# An antibody Fv against Immunity protein 8, edit by edit

The starting design is an antibody Fv that sits across two helices and the neighbouring loops of Immunity protein 8 from Flavobacteriales.

Target: MSVEQTDKIDFISITPNQKVQLTISDHLEWDENGDHILILQKKLNAYLDFIESGQIPKNYSSAREKGIIISISIKFFPNEFALNFLKEAEKIISSAGYEFSWEYHP

Starting design: VH: EVKLVESGGGLVKPGGSLKLSCAASGFTLSDYVMSWVRQTADKRLEWVASIFITGQKRYSGSVKGRFTISRDIARNILYLQMSSLRSEDTAMYYCARLRLFSSNRDHWGQGTLVTVSS VL: DVVVTQTPLSLPVSLGDQASISCRSSEVSEFALLFGRFEWYLQKPGQSPKLLIYKISNRAPGVPDRFSGSGSGTDFTLKISRVEAEDLGVYYCFDAIQVPFKFGGGTKLEIK

Modelled complex:
């Protein structure tokens, strides 16, 4: 699954620290019109809705109480506009008590 | 059907303590962000505290250090322990399942009145 | 802290009028519209607040299509195209993008 399937969770796992990690696989190039940012925003909203609507499977309940991480594995390095989006997304997601990160993986 | 019922309000002197309860039914409260919101006599609404799905707690600046939000997952009850009460804490206290990021799932109880007066 | 300014505080109308209520949030990221954590509530006399609009512009279940929400930058608007008697009460906007969460001061919609 990937970022283009905006209504789906690409990957869910338990970290070595026993936290729930929800990972977005982002393989898209960054365009001048911001289409990629809109796709990623829809994906992030779907992840947040999944977390807050009781959809995390019950076998993850104890890990959920230790922490929830949203991470993005990004194939193409973000342009300046995308970097600003990611900084603001981190700020908003962190204020709700979740962790957010992204990593560049070409 | 989702239902939230607050209790434990009453009259208390400044400096006193009170513990509010909110019995939840129709959903598992630990699956959702749960909040306390208060309404003063002038009808202003103020967010008081939230307990997040992770168990993390956040408080408004006006109550931080004096109030504690907690939950009993087994009994499906949300609590607000209030200490060092002041006259400005006088309000109707609502238990709420507030939407932060989810679509249209918030619900409010009917409230419980707390009056802080000498 | 975020400051949410709601205007007007009182909005007298005749039934059938269009009504417009505004909120401004002092700490708005340029991406706030993308996350859409800005909501509108109606509190009728003797009731708890009820959700009208979530994510800036989406109507909650059962909310008539005469209600619409919009937002641009720091400014958010609730419109009622034709006010009915059941719409009377106090309206609140709610900025829940980041902690601390803030309500607007309220707008009392009432008959002239």
């Amino acid at each position: 699954m990937s970022v283009e399937q905006t209504d789906k969770i690409d990957f869910i796992s338990i970290t070595p620290n026993q936290k729930v990690q929800l990972t977005i696989s982002d393989h898209l190039e960054w365009d001048e019109n911001g289409d990629h940012i809109l796709i990623l925003q829809k994906k992030l909203n779907a992840y947040l809705d999944f977390i807050e609507s009781g959809q995390i499977p019950k076998n993850y309940s104890s890990a959920r109480e230790k922490g929830i991480i949203i991470s993005i594995s990004i194939k193409f390095f973000p342009n300046e506009f995308a970097l600003n989006f990611l900084k603001e997304a981190e700020k908003i997601i962190s204020s709700a008590g979740y962790e957010f990160s992204w990593e560049y993986h070409p | 059907e989702v239902k939230l019922v607050e209790s434990g309000g009453g009259l208390v002197k400044p400096g006193g303590s009170l513990k509010l309860s909110c019995a939840a039914s129709g959903f598992t409260l630990s699956d959702y962000v749960m909040s306390w919101v208060r309404q003063t006599a002038d009808k202003r609404l103020e967010w008081v505290a939230s307990i997040f799905i992770t168990g993390q707690k956040r408080y408004s600046g006006s109550v931080k250090g004096r109030f504690t939000i907690s939950r009993d997952i087994a009994r499906n009850i949300l609590y607000l322990q209030m200490s060092s009460l002041r006259s400005e804490d006088t309000a109707m206290y609502y238990c709420a399942r507030l939407r932060l990021f989810s679509s249209n799932r918030d619900h409010w109880g009917q409230g419980t009145l707390v009056t802080v007066s000498s | 802290d975020v400051v949410v300014t709601q205007t007007p505080l009182s909005l007298p109308v005749s039934l059938g009028d269009q009504a417009s209520i505004s909120c401004r949030s002092s700490e708005v990221s340029e991406f706030a519209l993308l996350f859409g954590r800005f909501e509108w509530y109606l509190q009728k006399p003797g009731q708890s607040p009820k959700l009208l609009i979530y994510k800036i512009s989406n109507r909650a279940p059962g909310v008539p299509d005469r209600f619409s929400g919009s937002g641009s930058g720091t400014d958010f608007t609730l419109k009622i195209s034709r006010v009915e008697a059941e719409d009377l009460g106090v309206y609140y906007c709610f900025d829940a993008i980041q902690v601390p969460f803030k309500f607007g001061g309220g707008t009392k919609l009432e008959i002239k």

All structures and outcomes here come from a prediction model, and real binding may differ. Numbering is sequential along each chain. Binder residues are marked VH or VL, and each variant is compared with its parent, the best design so far.

VH F101 in CDR-H3 and VL F35 in CDR-L1 lie on a hydrophobic patch between the helices, around target L48 and I92. VL F31 rests against target F81 and F85, while CDR-H1 and CDR-H2 reach the loops around target R64 and G97.

## The VH loops and the hydrophobic patch

Q: What do VH S30Y and VH Y32V do in CDR-H1?

A: Predicted binding is essentially unchanged, so the parent stays. The new tyrosine hydrogen-bonds to target E65 and the S61 backbone, while the valine gives up the old ring's contact with target S53. Gain and loss may cancel.

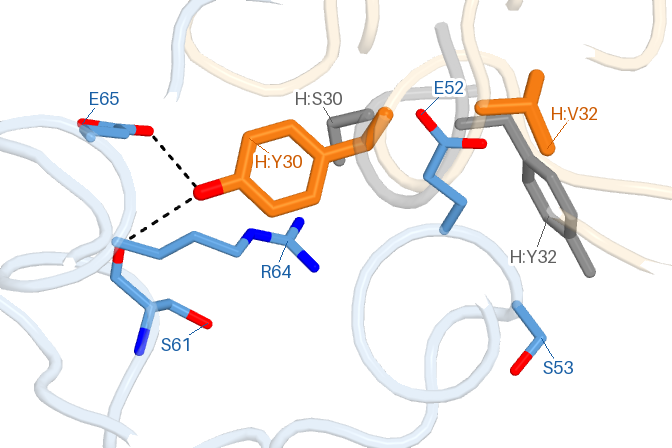
VH S30Y and Y32V near target S53, S61, R64 and E65, with old side chains gray, new ones orange and target residues blue. The close-ups each come from a single predicted structure, whose polar contacts are dashed; only those that persist from model to model count as bonds in the text.

Q: What about VH D31K, R58T and F101I with VL E30S?

A: This variant ranks far lower, and the model cannot place it reliably. Lysine puts a positive charge where VH D31 paired with target R64, and isoleucine removes the VH F101 ring from the hydrophobic patch. Either could hurt, but neither is tested alone.

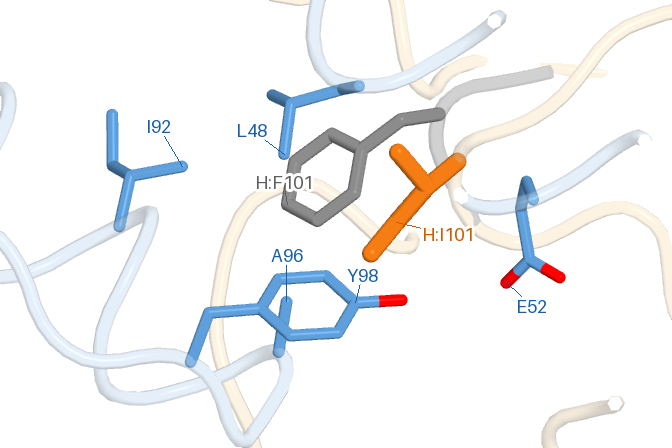
VH F101I with target L48, E52, I92, A96 and Y98.

Q: How do VH T54D and VH L100I fare?

A: The variant ranks level with the parent, which is kept. Aspartate loses the threonine's packing against target G67, I68 and Y98, suggesting that this packing is dispensable here. VH position 100 makes little contact with either side chain.

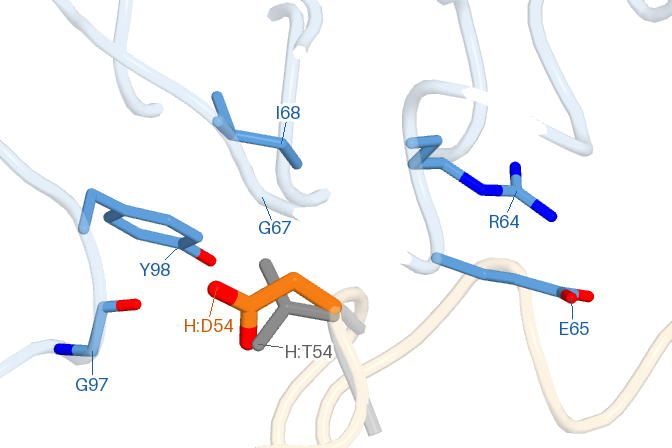
VH T54D with target G67, I68, G97 and Y98.

Q: And VH Y32R with VH S102G?

A: Predicted binding hardly moves, and neither edit is kept. Arginine hydrogen-bonds to the backbone of target E52 and S53, but the backbone bonds from VH 101 and 102 to target E52 disappear. This looks like an even trade.

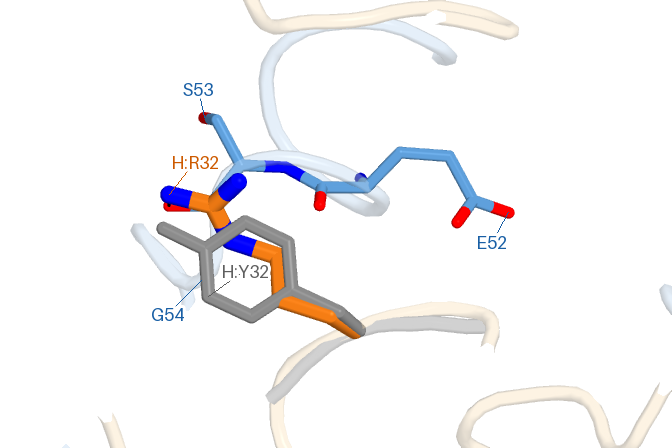
VH Y32R beside target E52, S53 and G54.

Q: What happens with VH D31S, T54V and S102W plus VL F31M?

A: The variant is predicted to bind worse, with no dependable binding geometry. It removes the salt bridge to target R64 and the ring beside target F81 and F85, and it puts a bulky tryptophan near target E52. The cause cannot be singled out.

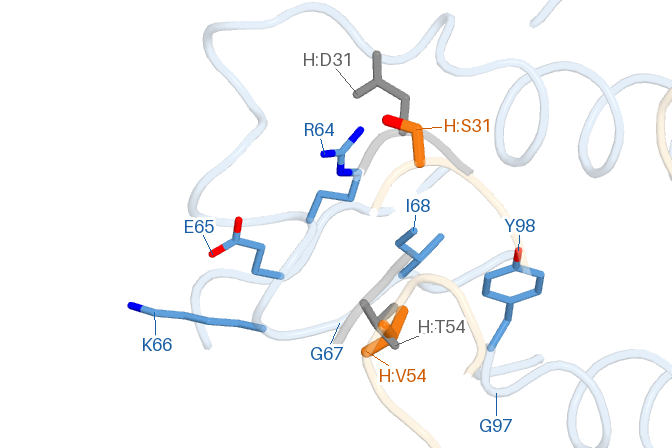
VH T54V and D31S near target R64, G67, I68 and Y98.

Q: What comes of VH T54R with VL F31R, F35D and Q98Y?

A: Predicted binding is far weaker, and the docking becomes uncertain. Both CDR-L1 phenylalanines turn into charged residues. Since they covered nonpolar side chains such as target F81, L44 and I92, the cost of burying charge is a plausible explanation.

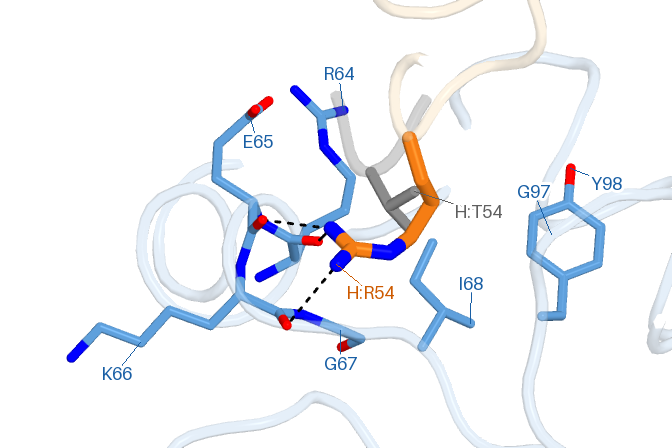
VH T54R near target E65, G67, I68 and Y98.

Q: How does CDR-H2 respond to VH I53H and VH T54Q?

A: The pair is predicted to diminish binding. Glutamine keeps the threonine's contacts, while histidine gains a hydrogen bond to target Y98 but leaves target I51 and R64. That hints that VH 53 prefers a nonpolar side chain.

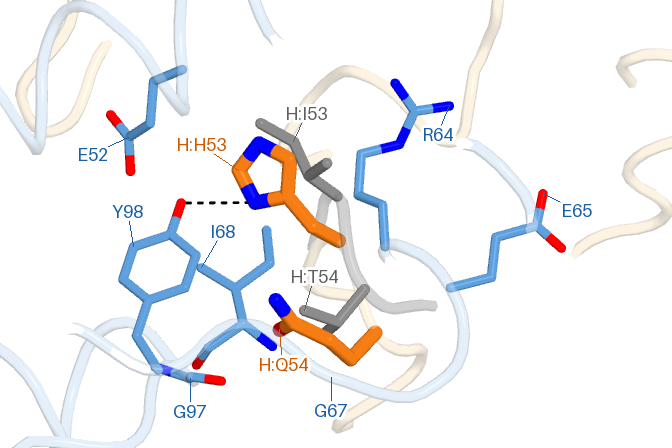
VH T54Q and I53H with target E52, R64, I68 and Y98.

Q: What about VH I53R, F101Y and S102G with VL V99L?

A: Predicted binding is sharply reduced, and the model finds no convincing placement. Arginine brings positive charge near target R64, and tyrosine adds a hydroxyl to a ring on the hydrophobic patch. Both are suspects; VH S102G was tolerated in an earlier combination.

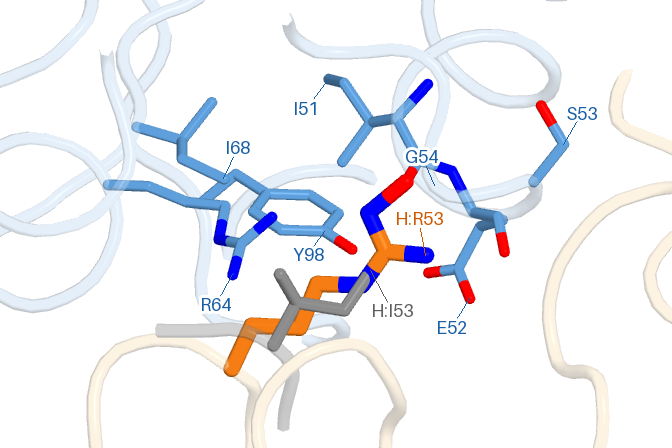
VH I53R near target I51, E52 and R64.

## The R64 loop and the I92 helix

Q: What do VH D31N and VL Q98L do together?

A: Predicted binding is improved, and this variant becomes the parent. Asparagine swaps the salt bridge to target R64 for a hydrogen bond and touches target P57 and K58. In CDR-L3, leucine lies against target I92, where glutamine touched target K91 and S95. That nonpolar match plausibly helps, though the edits share the credit.

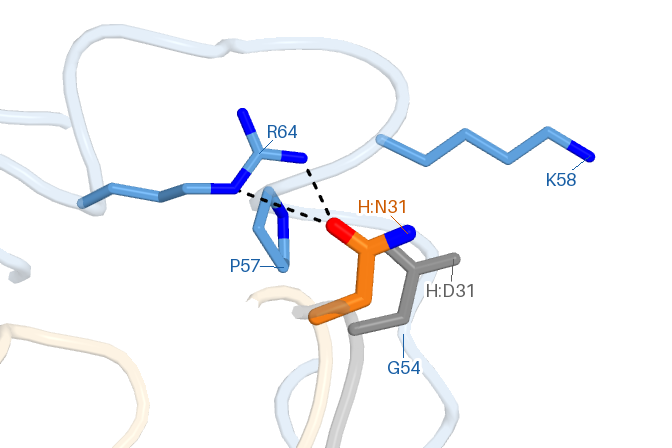
VH D31N with target G54, P57, K58 and R64.

Q: How do VL I97L and VL V99I fare in CDR-L3?

A: The variant ranks lower. Formerly glancing contacts firm up, with leucine against target I92 and a backbone hydrogen bond from VL 99 to target S95. CDR-H1 meanwhile loses its hold on target S53, G54 and P57. The local contacts do not explain the drop.

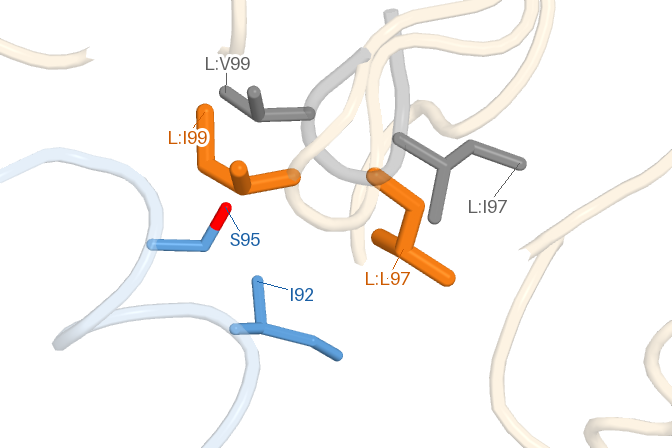
VL I97L and V99I beside target I92 and S95.

Q: What follows from VL F31L and VL L98Q?

A: Predicted binding is weaker. Leucine at VL 31 keeps target N84, F85 and E88 but no longer reaches F81, and the restored glutamine lets go of target I92. Both edits shed hydrophobic contact, a likely reason for the decline.

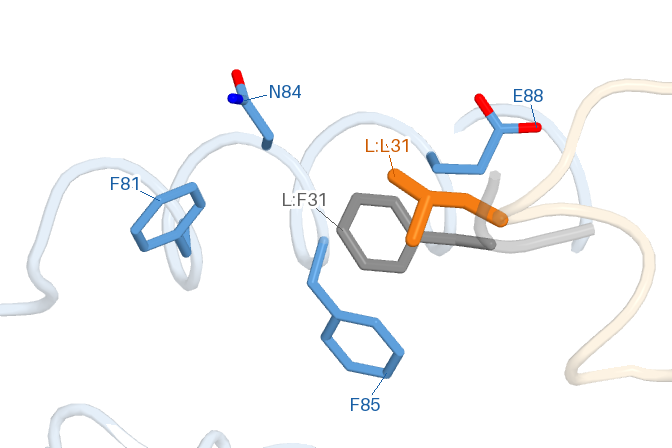
VL F31L with target F81, N84, F85 and E88.

Q: And VH F52Q with VH T54N?

A: This pair is predicted to bind worse. Glutamine touches target G97 in place of the ring's contact with A96. Asparagine loses the threonine's packing and its hydrogen bond to the target G97 backbone. Since VH T54D was tolerated earlier, the missing ring may matter more.

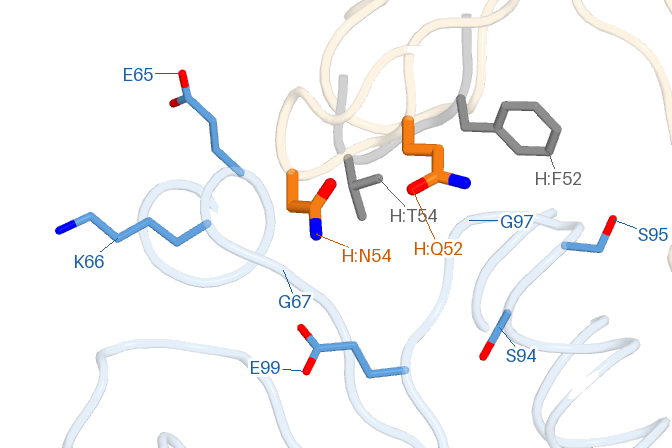
VH T54N and F52Q near target E65, G67 and G97.

Q: What is the effect of VL F35T and VL K55N?

A: Predicted binding is reduced. Phenylalanine spanned target L44, L48, F85, A89 and I92, whereas threonine reaches only I92. VL 55 has no lasting contact before or after, so an underfilled patch is the likelier cause.

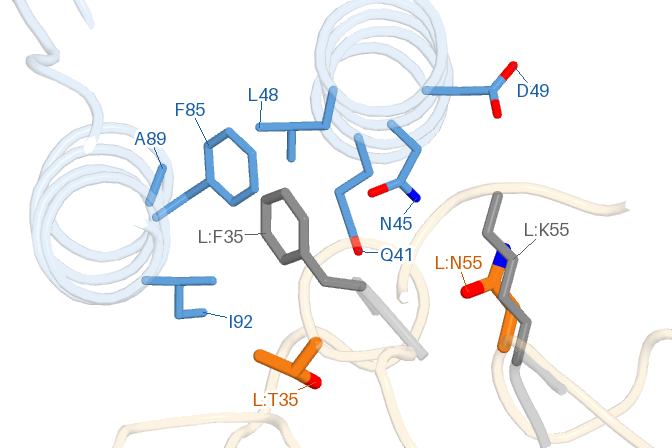
VL F35T and K55N with target L48, D49, F85, A89 and I92.

Q: How about VH N31S, F52W and S102N with VL A32V?

A: The variant ranks below the parent. Tryptophan extends the old ring's contact from target A96 to G97 and Y98, and asparagine meets target D49. Serine still bonds to target R64 but leaves P57 and K58, and VH T54 loses its bond to target G97. Valine makes no stable contact. These mixed changes identify no single cause.

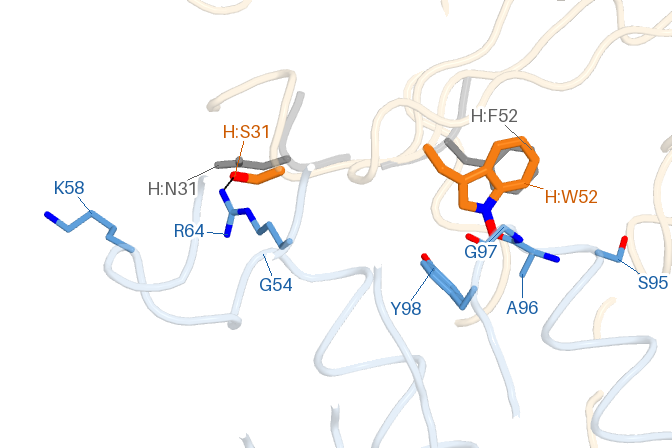
VH F52W and N31S near target R64, A96, G97 and Y98.

## CDR-L1, CDR-H3 and their neighbours

Q: What do VH N104L and VL F35W, R37L and I97L do?

A: Together they are predicted to boost binding, and all pass into the new parent. Tryptophan keeps most of the phenylalanine's contacts, trading target L48 for Q41. VH L104 newly touches target S53, and VL L97 settles against target I92. VL 37 loses its faint contacts with target I92 and S95.

Better nonpolar coverage may explain the gain, but no edit is isolated, and VL I97L also appeared in a variant that ranked lower. The VH contacts with target P57 vanish, so they seem optional.

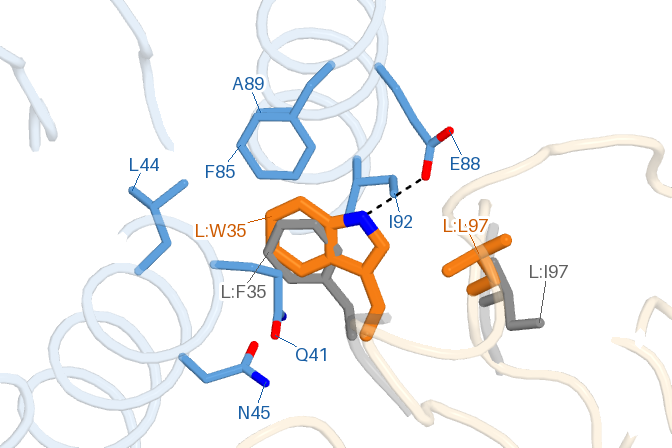
VL F35W and I97L with target Q41, L44, F85, A89 and I92.

Q: What about VH V33I with VH R105P?

A: Predicted binding is stronger, making this the parent. The longer isoleucine rests against target E52, which valine only grazed. VH 105 stays clear of the target either way; proline might stiffen CDR-H3, but the contacts cannot show that.

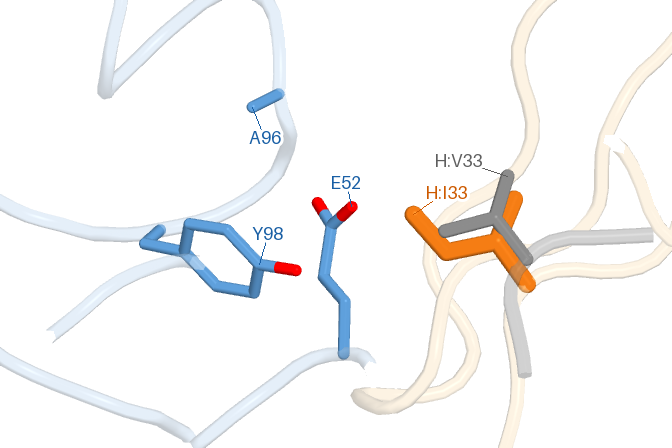
VH V33I near target E52, A96 and Y98.

Q: How do VH L98I and VL L33A fare?

A: The variant is predicted to bind worse and is set aside. Neither position holds a lasting target contact before or after. The contacts offer no explanation, though these leucines may support their loops.

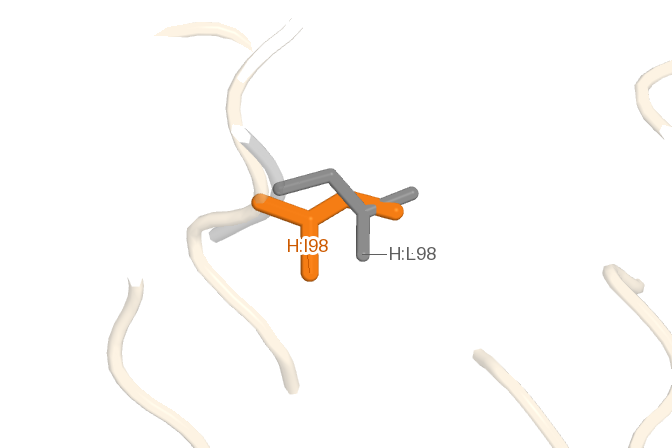
VH L98I, with no target residue close enough to draw.

## The whole interface

The best design carries VH D31N, V33I, N104L and R105P with VL F35W, R37L, I97L and Q98L. It ranks far higher than the start, and its predicted interface is confident.

Final design: VH: EVKLVESGGGLVKPGGSLKLSCAASGFTLSNYIMSWVRQTADKRLEWVASIFITGQKRYSGSVKGRFTISRDIARNILYLQMSSLRSEDTAMYYCARLRLFSSLPDHWGQGTLVTVSS VL: DVVVTQTPLSLPVSLGDQASISCRSSEVSEFALLWGLFEWYLQKPGQSPKLLIYKISNRAPGVPDRFSGSGSGTDFTLKISRVEAEDLGVYYCFDALLVPFKFGGGTKLEIK

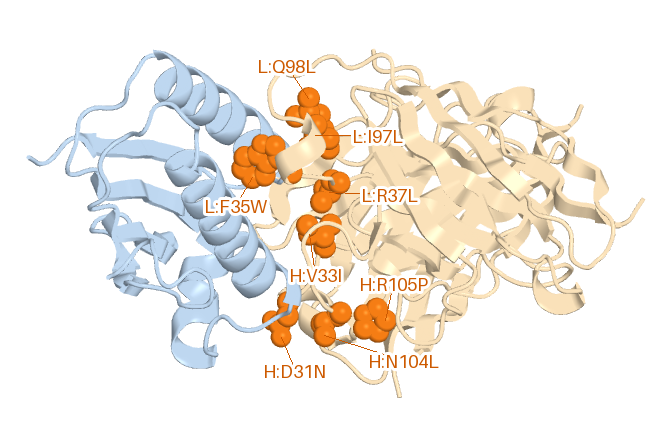
The final complex, with the target pale blue, the binder pale orange and side chains that differ from the start as orange spheres.

Because edits always came in groups, the lessons for single positions are inferences. The predictions favor large aromatics on the target's hydrophobic face: VH F101 on target L48 and I92, VL W35 on target L44, F85, A89 and I92, and VL F31 on target F81 and F85. Around that core they favor leucines at VL 97 and 98 beside target I92, and nonpolar VH I33, F52, I53 and L104 near target I51, E52, S53 and A96.

Polar contacts line the rim. VH N31 bonds to target R64 without needing a charge, VH T54 and Q56 to the target G97 backbone, VH S103 to target D49, and VL S29 to target E88.

The predictions argue against shrinking the core aromatics or making them polar, and against positive charge near target R64. Extra hydrogen bonds do not guarantee a higher rank, and even residues that never touch the target deserve care.